Nanobody design against SdhE

The target is SdhE from Pseudovibrio, an assembly factor that helps attach FAD to succinate dehydrogenase.

Target sequence: MMDQSAQREDQNKNNAMDNRRKRIIFRCHHRGMKEMDIMLGGYVEKHIAQMDDGELDELEVFLQHHDQDLFSWFIGTKPVPDEANTELFQKILNYYKDKTET

Starting nanobody: QVQLQESGGGLVQAGGSLKLSCTASGLRRWLNNMGWFRQIARKKREFVASIVILFGLTNYLDSVKGRFIISRDDAKNTLYLQMNSLKPEDTAVYYCAAGQQLRFPTAEEGYDYWGQGTQVTVSS

A model of the two together, with the target as the first chain:
């Protein structure tokens, strides 16, 4: 009985992270550009459960880029500026490159 | 390893049509870029058409846009190039290409696997 507040706190932290993650997933699927919905939505569906708070912070900053810029960078029709060529950007690219057909 | 085999090349009169096919076989990896390049005699190989599979995005060399149509049959692992209104300057060896990355769909850099090529000759 004395540990009930600790268990509630753990569930609340999990619920808060789940709500944050749910909101991010929704934003990734409803960006308004089909290609970015597919690419970012697919990535977060697969990976967001394993992201820590710092990674989620980085993801939220990344999602502020305009879709036309993100698309041009991912496809390579424009060079990636240094501020956008982040570890996250490279992880997203590598996820789609490293998939296997089964 | 992915292996690509082109077919459907040949001799055709100007204004005619040909349909090229490219069948992928072997141990397959996920492919994002699939496309066609051509090599005109004594020149560097040039981009013709591509699909970025993740998006269904097609790209064309400007001089073939409206005349050539790229398509893909997922069930047969086959890439097609329908070539209409052919001109003598379309005479080349046509290569099928595929790549795992989705970047650079109009440049050779985007492609890891290449076929042996099929000759297309358009007579005047």
């Amino acid at each position: 009985m004395m540990d009930q507040s600790a268990q509630r706190e753990d569930q609340n932290k999990n619920n808060a992270m789940d709500n944050r993650r749910k909101r991010i997933i929704f934003r990734c699927h409803h960006r308004g550009m089909k290609e970015m919905d597919i690419m970012l939505g697919g990535y977060v569906e697969k990976h967001i459960a394993q992201m820590d708070d710092g990674e989620l912070d980085e993801l939220e900053v990344f999602l502020q880029h305009h879709d036309q810029d993100l698309f041009s960078w991912f496809i390579g029709t424009k060079p990636v500026p240094d501020e956008a060529n982040t570890e996250l950007f490279q992880k997203i690219l590598n996820y789609y490159k490293d998939k296997t057909e089964t | 390893q992915v292996q690509l085999q082109e077919s459907g090349g040949g001799l055709v009169q100007a204004g005619g049509s040909l349909k090229l096919s490219c069948t992928a076989s072997g141990l397959r990896r996920w492919l994002n870029n699939m496309g066609w390049f051509r090599q005109i005699a004594r020149k560097k190989r040039e981009f013709v058409a591509s699909i970025v599979i993740l998006f269904g995005l097609t790209n064309y060399l400007d001089s073939v846009k409206g005349r050539f149509i790229i398509s893909r049959d997922d069930a047969k692992n086959t890439l097609y190039l329908q070539m209409n209104s052919l001109k003598p300057e379309d005479t080349a060896v046509y290569y099928c290409a595929a790549g795992q990355q989705l970047r650079f769909p109009t440049a050779e850099e985007g492609y890891d696997y290449w076929g042996q090529g099929t000759q297309v000759t358009v007579s005047s």

The site on SdhE takes in helical residues at Lys34–Met39, Phe71–Ile75 and Leu93–Asp98, along with neighbouring loop residues and the C-terminal tail. Numbering is sequential along each chain, with no antibody scheme applied. All structures and binding effects here come from computation, not measurement. Each candidate edits the parent sequence, meaning the best nanobody up to that point.

1. The Leu102→Ile + Arg103→Ser candidate, set against the parent sequence, is a weaker predicted binder. In CDR3, Leu102 rests on SdhE's Met39, Phe74 and Ile75, whereas isoleucine meets Met39 and Leu93. Arg103 hydrogen-bonds to the target backbone at Trp73 and Phe74 and lies against Phe74, Ile75 and Leu93. Serine keeps only the Phe74 bond, so lost reach plausibly contributes. Both edits are dropped.

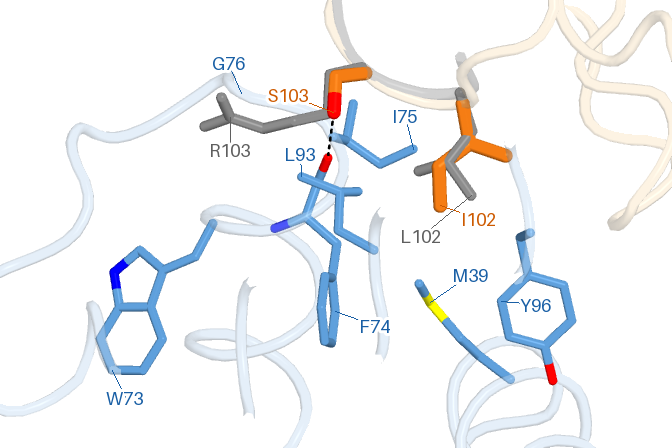
Leu102→Ile + Arg103→Ser, with old side chains gray, new ones orange, and target residues including Met39, Phe74 and Ile75 blue. In every panel, a dashed line is a polar contact in that particular model; some don't hold up in repeat predictions, and the text doesn't count them.

2. Once Trp30→Tyr + Arg103→Tyr is in place, the nanobody is predicted to bind far more loosely. In the parent sequence, CDR1's Trp30 pairs its backbone with target Lys99 and leans on Lys99 and Thr100. The candidate cannot be placed reliably and is discarded. A rigid tyrosine may be unable to reproduce Arg103's hydrogen bonds.

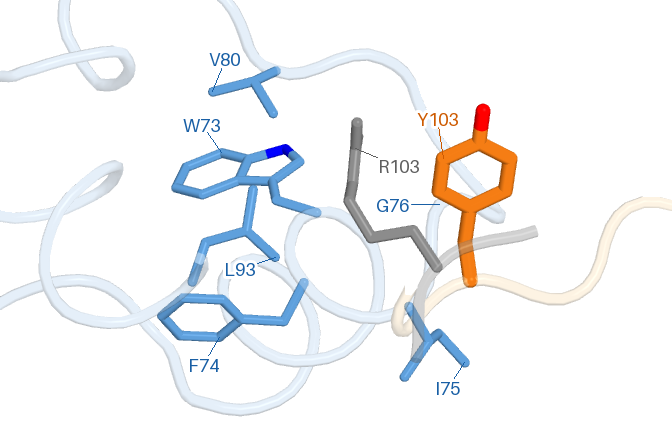
Arg103→Tyr beside target Trp73, Phe74, Ile75 and Leu93.

3. There is reason to expect that Trp30→Lys + Phe55→Arg makes binding much weaker. CDR2's Phe55 sits among SdhE's Glu35, Met39, Phe71 and Ile75. No dependable complex emerges, but burying a charge in this largely hydrophobic patch is a likely cost, even with Glu35 nearby. The parent sequence stands.

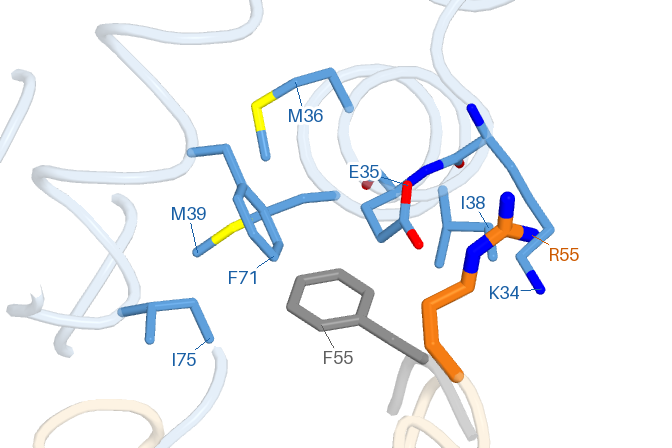
Phe55→Arg laid onto the parent's pose, among target Glu35, Met39, Phe71 and Ile75.

4. With Trp30→Lys + Gln101→Asn, the nanobody is predicted to hold the target about as firmly. Lys30 keeps the backbone bond and packing with target Lys99, despite their like charges, and binder residue 101 only grazes target Lys97 in either form. The tryptophan ring appears dispensable, which points to Phe55→Arg as the trouble in candidate 3. Neither edit is kept.

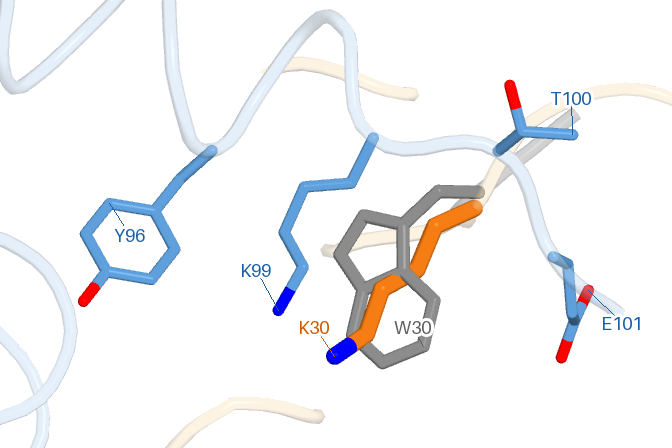
Trp30→Lys near target Tyr96, Lys99, Thr100 and Glu101.

5. If we introduce Trp30→Lys + Leu102→Ile, what we expect is roughly steady binding. Ile102 again trades SdhE's Phe74 and Ile75 for Leu93 while keeping Met39. Lys30 only brushes the target's tail, and the binder's Asn32 loses its hydrogen bond to the target backbone at Tyr96. Isoleucine thus seems tolerated, implicating Arg103→Ser in candidate 1. The parent sequence is unchanged.

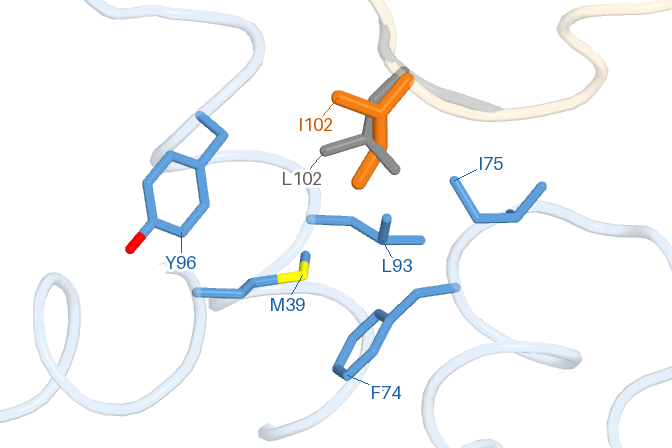
Leu102→Ile among target Met39, Phe74, Ile75 and Leu93.

6. The Leu102→Tyr + Arg103→Leu candidate, set against the parent sequence, is a far weaker predicted binder. It has no trustworthy bound structure, so the reasons are inferred. Tyrosine may crowd Leu102's place against target Met39, Phe74 and Ile75, and a leucine side chain at 103 cannot donate arginine's hydrogen bonds. The pair is set aside.

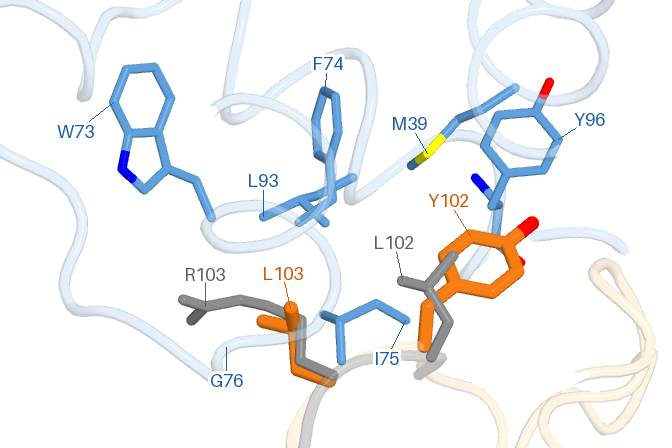
Leu102→Tyr + Arg103→Leu laid onto the parent's pose, with target Met39, Trp73, Phe74 and Ile75.

7. Once Arg28→Lys + Val52→Ile is in place, the nanobody is predicted to bind more tightly. Arg28's salt bridge to target Glu101 gives way to glancing contact with Thr100 and Glu101. Ile52 touches target Ile75 more lightly than valine does, and the binder's Phe55 also leaves Ile75. These thinner contacts do not explain the gain. Both edits enter the parent sequence.

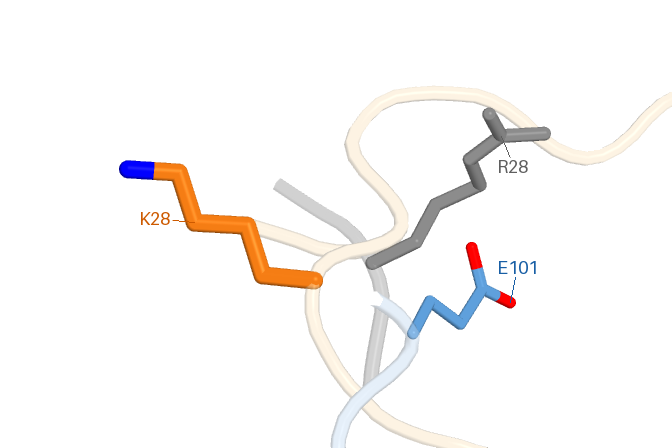
Arg28→Lys beside target Glu101.

8. There is reason to expect that Leu57→His + Phe104→Gly makes binding much weaker. His57 keeps leucine's contact with target Phe71 and adds a hydrogen bond to Glu35. Gly104 retains the backbone bond to target Ile75 but loses the ring that covers Gly76. Glycine may also loosen CDR3, and histidine may be costly to bury, so either could be responsible. Neither is retained.

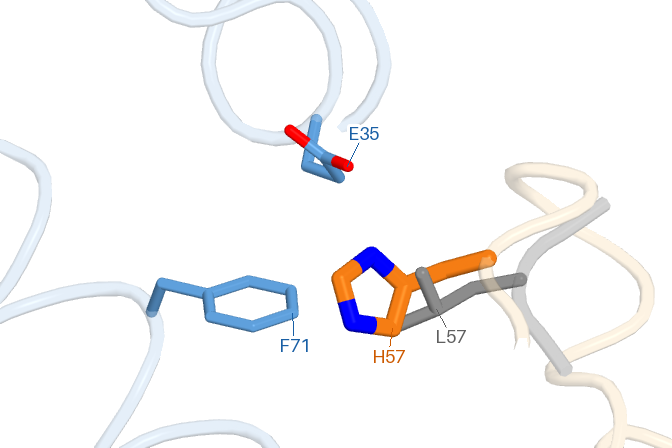
Leu57→His beside target Glu35 and Phe71.

9. With Lys28→Arg + Leu102→Ile, the modelled hold on the target is about as firm as before. Where lysine skims SdhE's tail, the restored arginine finds no lasting partner. Ile102 keeps target Met39 and exchanges Phe74, Ile75 and Tyr96 for Leu93, while the binder's Trp30 loses its backbone bond to target Lys99. The result hints, without proof, that Ile52 matters more than Lys28 in candidate 7. The parent sequence stays.

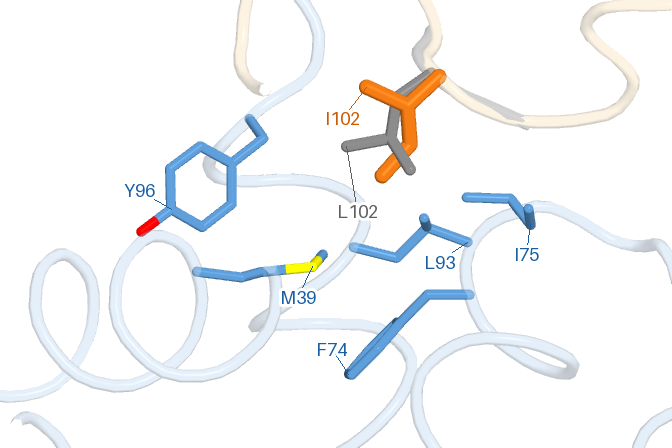
Leu102→Ile with target Met39, Phe74, Ile75, Leu93 and Tyr96.

10. If we introduce Trp30→Lys + Arg103→Pro, what we expect is far looser binding. The complex is too uncertain to yield contacts. Lys30 is tolerated in candidates 4 and 5, so suspicion falls on proline, which constrains the loop and cannot replace Arg103's bonds to target Trp73 and Phe74. The candidate is dropped.

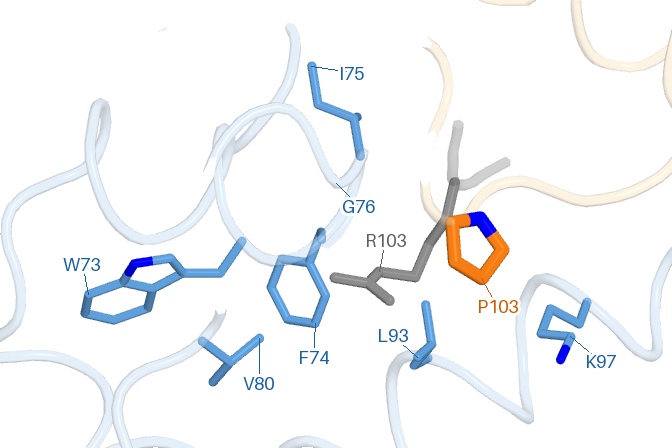
Arg103→Pro near target Trp73, Phe74, Ile75 and Leu93.

11. The Trp30→Lys + Gln100→Tyr candidate, set against the parent sequence, is a stronger predicted binder. Gln100 scarcely reaches target Tyr96 and Lys97, whereas tyrosine lies against Lys97, whose long hydrocarbon stem suits a ring. Lys30 preserves the backbone bond to target Lys99 and adds contact with Glu101. Beside it, the binder's Arg29 now settles on target Asp98 and Lys99, forming a salt bridge with Asp98. The gain may come from the tyrosine, the better-engaged CDR1 or both. The two edits join the parent sequence.

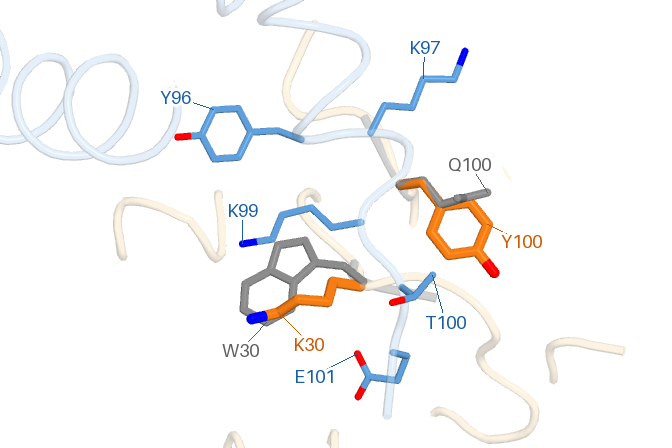
Trp30→Lys + Gln100→Tyr with target Tyr96, Lys97, Lys99 and Glu101.

12. Once Arg103→His + Phe104→Trp is in place, the nanobody is predicted to bind far more loosely. Histidine loses the bonds to SdhE's Trp73 and Phe74 and only grazes Ile75. Trp104 keeps its backbone bond but shifts its packing from target Gly76 to Ile75 and Thr77. CDR1 also loses backbone bonds to the target's tail. Removing Arg103 is the likelier cause, though it is not isolated. Both edits are discarded.

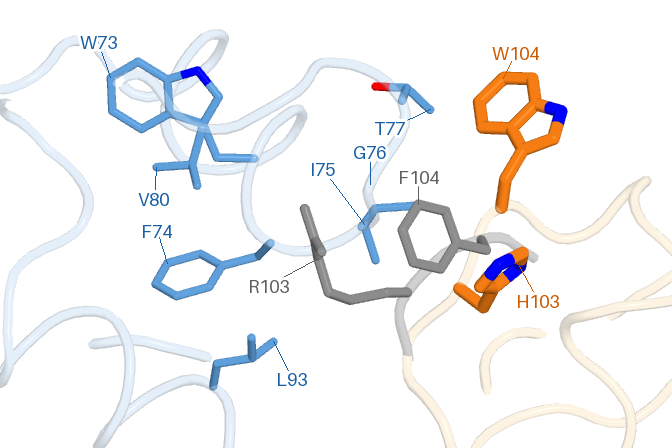
Arg103→His + Phe104→Trp along target Trp73 to Thr77.

13. There is reason to expect that Ile52→Tyr + Phe55→Trp makes binding much weaker. Tyr52 rests on target Ile75, as isoleucine does in the current parent sequence. Trp55 keeps target Glu35, Ile38, Met39 and Phe71, adding Ile75 and a hydrogen bond to the Glu35 backbone. Neighbouring CDR2 leucines gain contacts too, but the binder's Arg29, Gln101 and Leu102 lose packing with target Lys99, Lys97 and Phe74, respectively. The larger rings may displace the other loops. Neither edit goes forward.

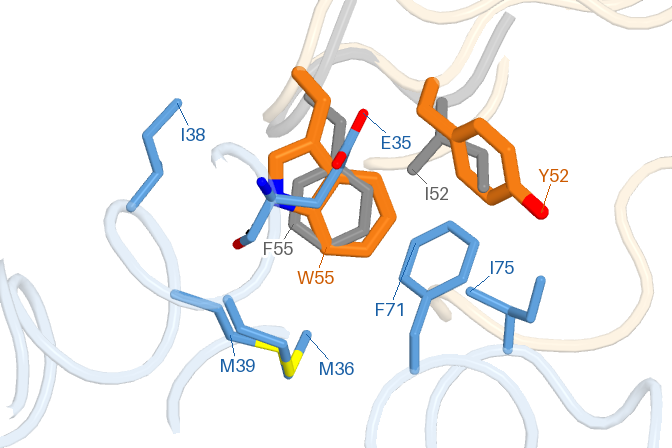
Ile52→Tyr + Phe55→Trp among target Glu35, Ile38, Met39, Phe71 and Ile75.

14. With Leu27→Tyr + Lys28→Ser, the nanobody is predicted to hold the target far less firmly. In the parent sequence, Leu27 leans on target Glu101 and Lys28 pairs with its backbone. Tyr27 finds no stable contact, Ser28 merely brushes target Thr100, and the binder's Lys30 loses its packing against target Lys99. CDR1 seems to need this stretch to stay aligned with the tail. The parent sequence stands.

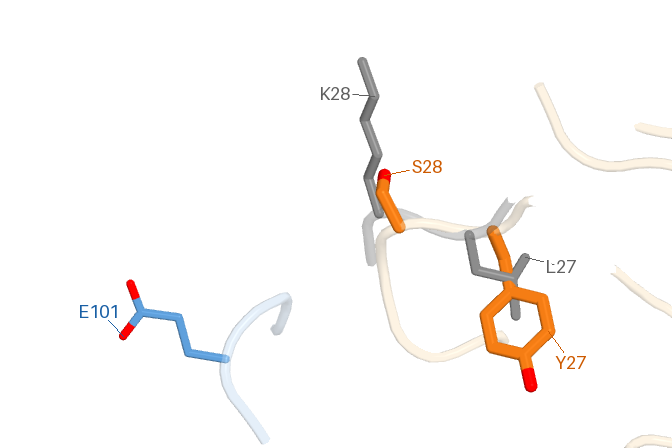
Leu27→Tyr + Lys28→Ser beside target Glu101.

15. If we introduce Lys30→Arg + Asn32→Leu, what we expect is far looser binding. Leucine lacks the amide through which Asn32 bonds to the target backbone at Tyr96. Arg30 gives up the backbone bond to target Lys99 and only skims Thr100, while binder residues 27–29 also lose contacts with the tail. Candidate 5 loses the Asn32 bond without evident cost, so the wider release of CDR1 is the more plausible explanation. The edits are dropped.

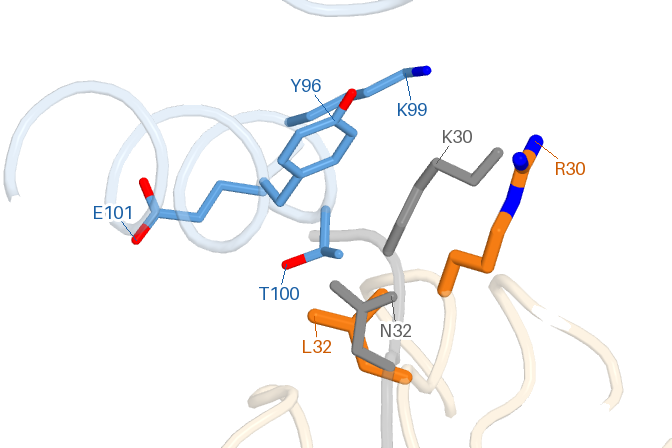
Lys30→Arg + Asn32→Leu near target Tyr96, Lys99, Thr100 and Glu101.

16. The Leu54→Pro + Leu102→Arg candidate, set against the parent sequence, is a far weaker predicted binder. In the parent sequence, Leu54 sits against target Ile38 and Tyr96, and Leu102 against target Met39, Phe74 and Ile75. The candidate has no credible bound arrangement and is not kept. Proline may distort CDR2, and arginine would bring a charge onto a hydrophobic surface.

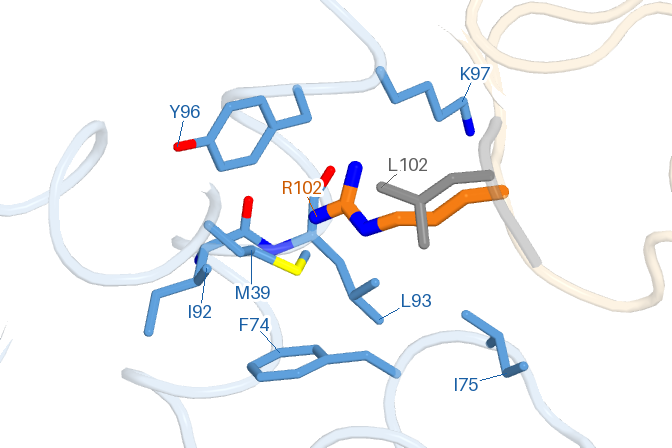
Leu102→Arg laid onto the parent's pose, among target Met39, Phe74, Ile75 and Leu93.

The best design overall is candidate 11, which carries Arg28→Lys + Trp30→Lys + Val52→Ile + Gln100→Tyr. It is predicted to bind far better than the starting nanobody, and its interface is modelled with confidence.

Final sequence: QVQLQESGGGLVQAGGSLKLSCTASGLKRKLNNMGWFRQIARKKREFVASIIILFGLTNYLDSVKGRFIISRDDAKNTLYLQMNSLKPEDTAVYYCAAGYQLRFPTAEEGYDYWGQGTQVTVSS

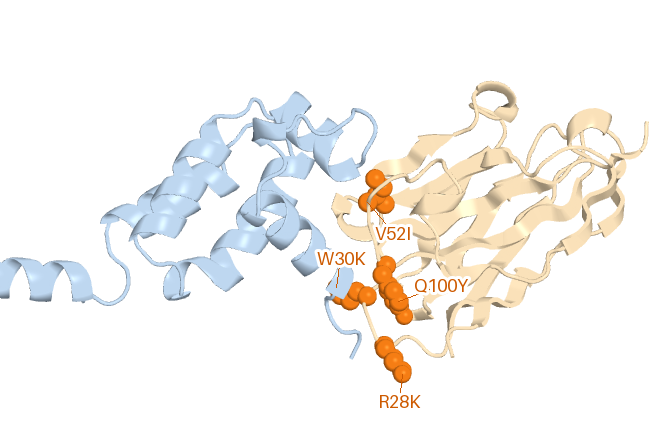
The whole final complex, with SdhE pale blue, the nanobody pale orange and side chains that differ from the start as orange spheres.

The predictions favor hydrophobic side chains of fitting size over SdhE's helices. The binder's Ile52, Leu54, Phe55, Leu57 and Leu102 cover the patch around target Ile38, Met39, Phe71, Phe74 and Ile75, with isoleucine also tolerated at 102. In CDR3 they favor Arg103, which combines a long packing surface with hydrogen bonds to the target backbone. Every candidate replacing it fares worse, though always with a second edit present. Aromatic rings at binder positions 100 and 104 lie on target Lys97 and Gly76.

Along SdhE's tail, the predictions favor a CDR1 that pairs backbone to backbone, through binder Lys28 and Lys30 with target Glu101 and Lys99. The binder's Leu27 adds packing, Arg29 bridges to target Asp98, and Asn32 bonds to target Tyr96. Position 30 accepts tryptophan or lysine. Judging from paired edits, the changes to avoid are positive charge at 55 or 102, larger aromatics at 52, 55 or 102, proline at 54 or 103, histidine at 57 together with glycine at 104, and substitutions that peel CDR1 broadly away from the tail.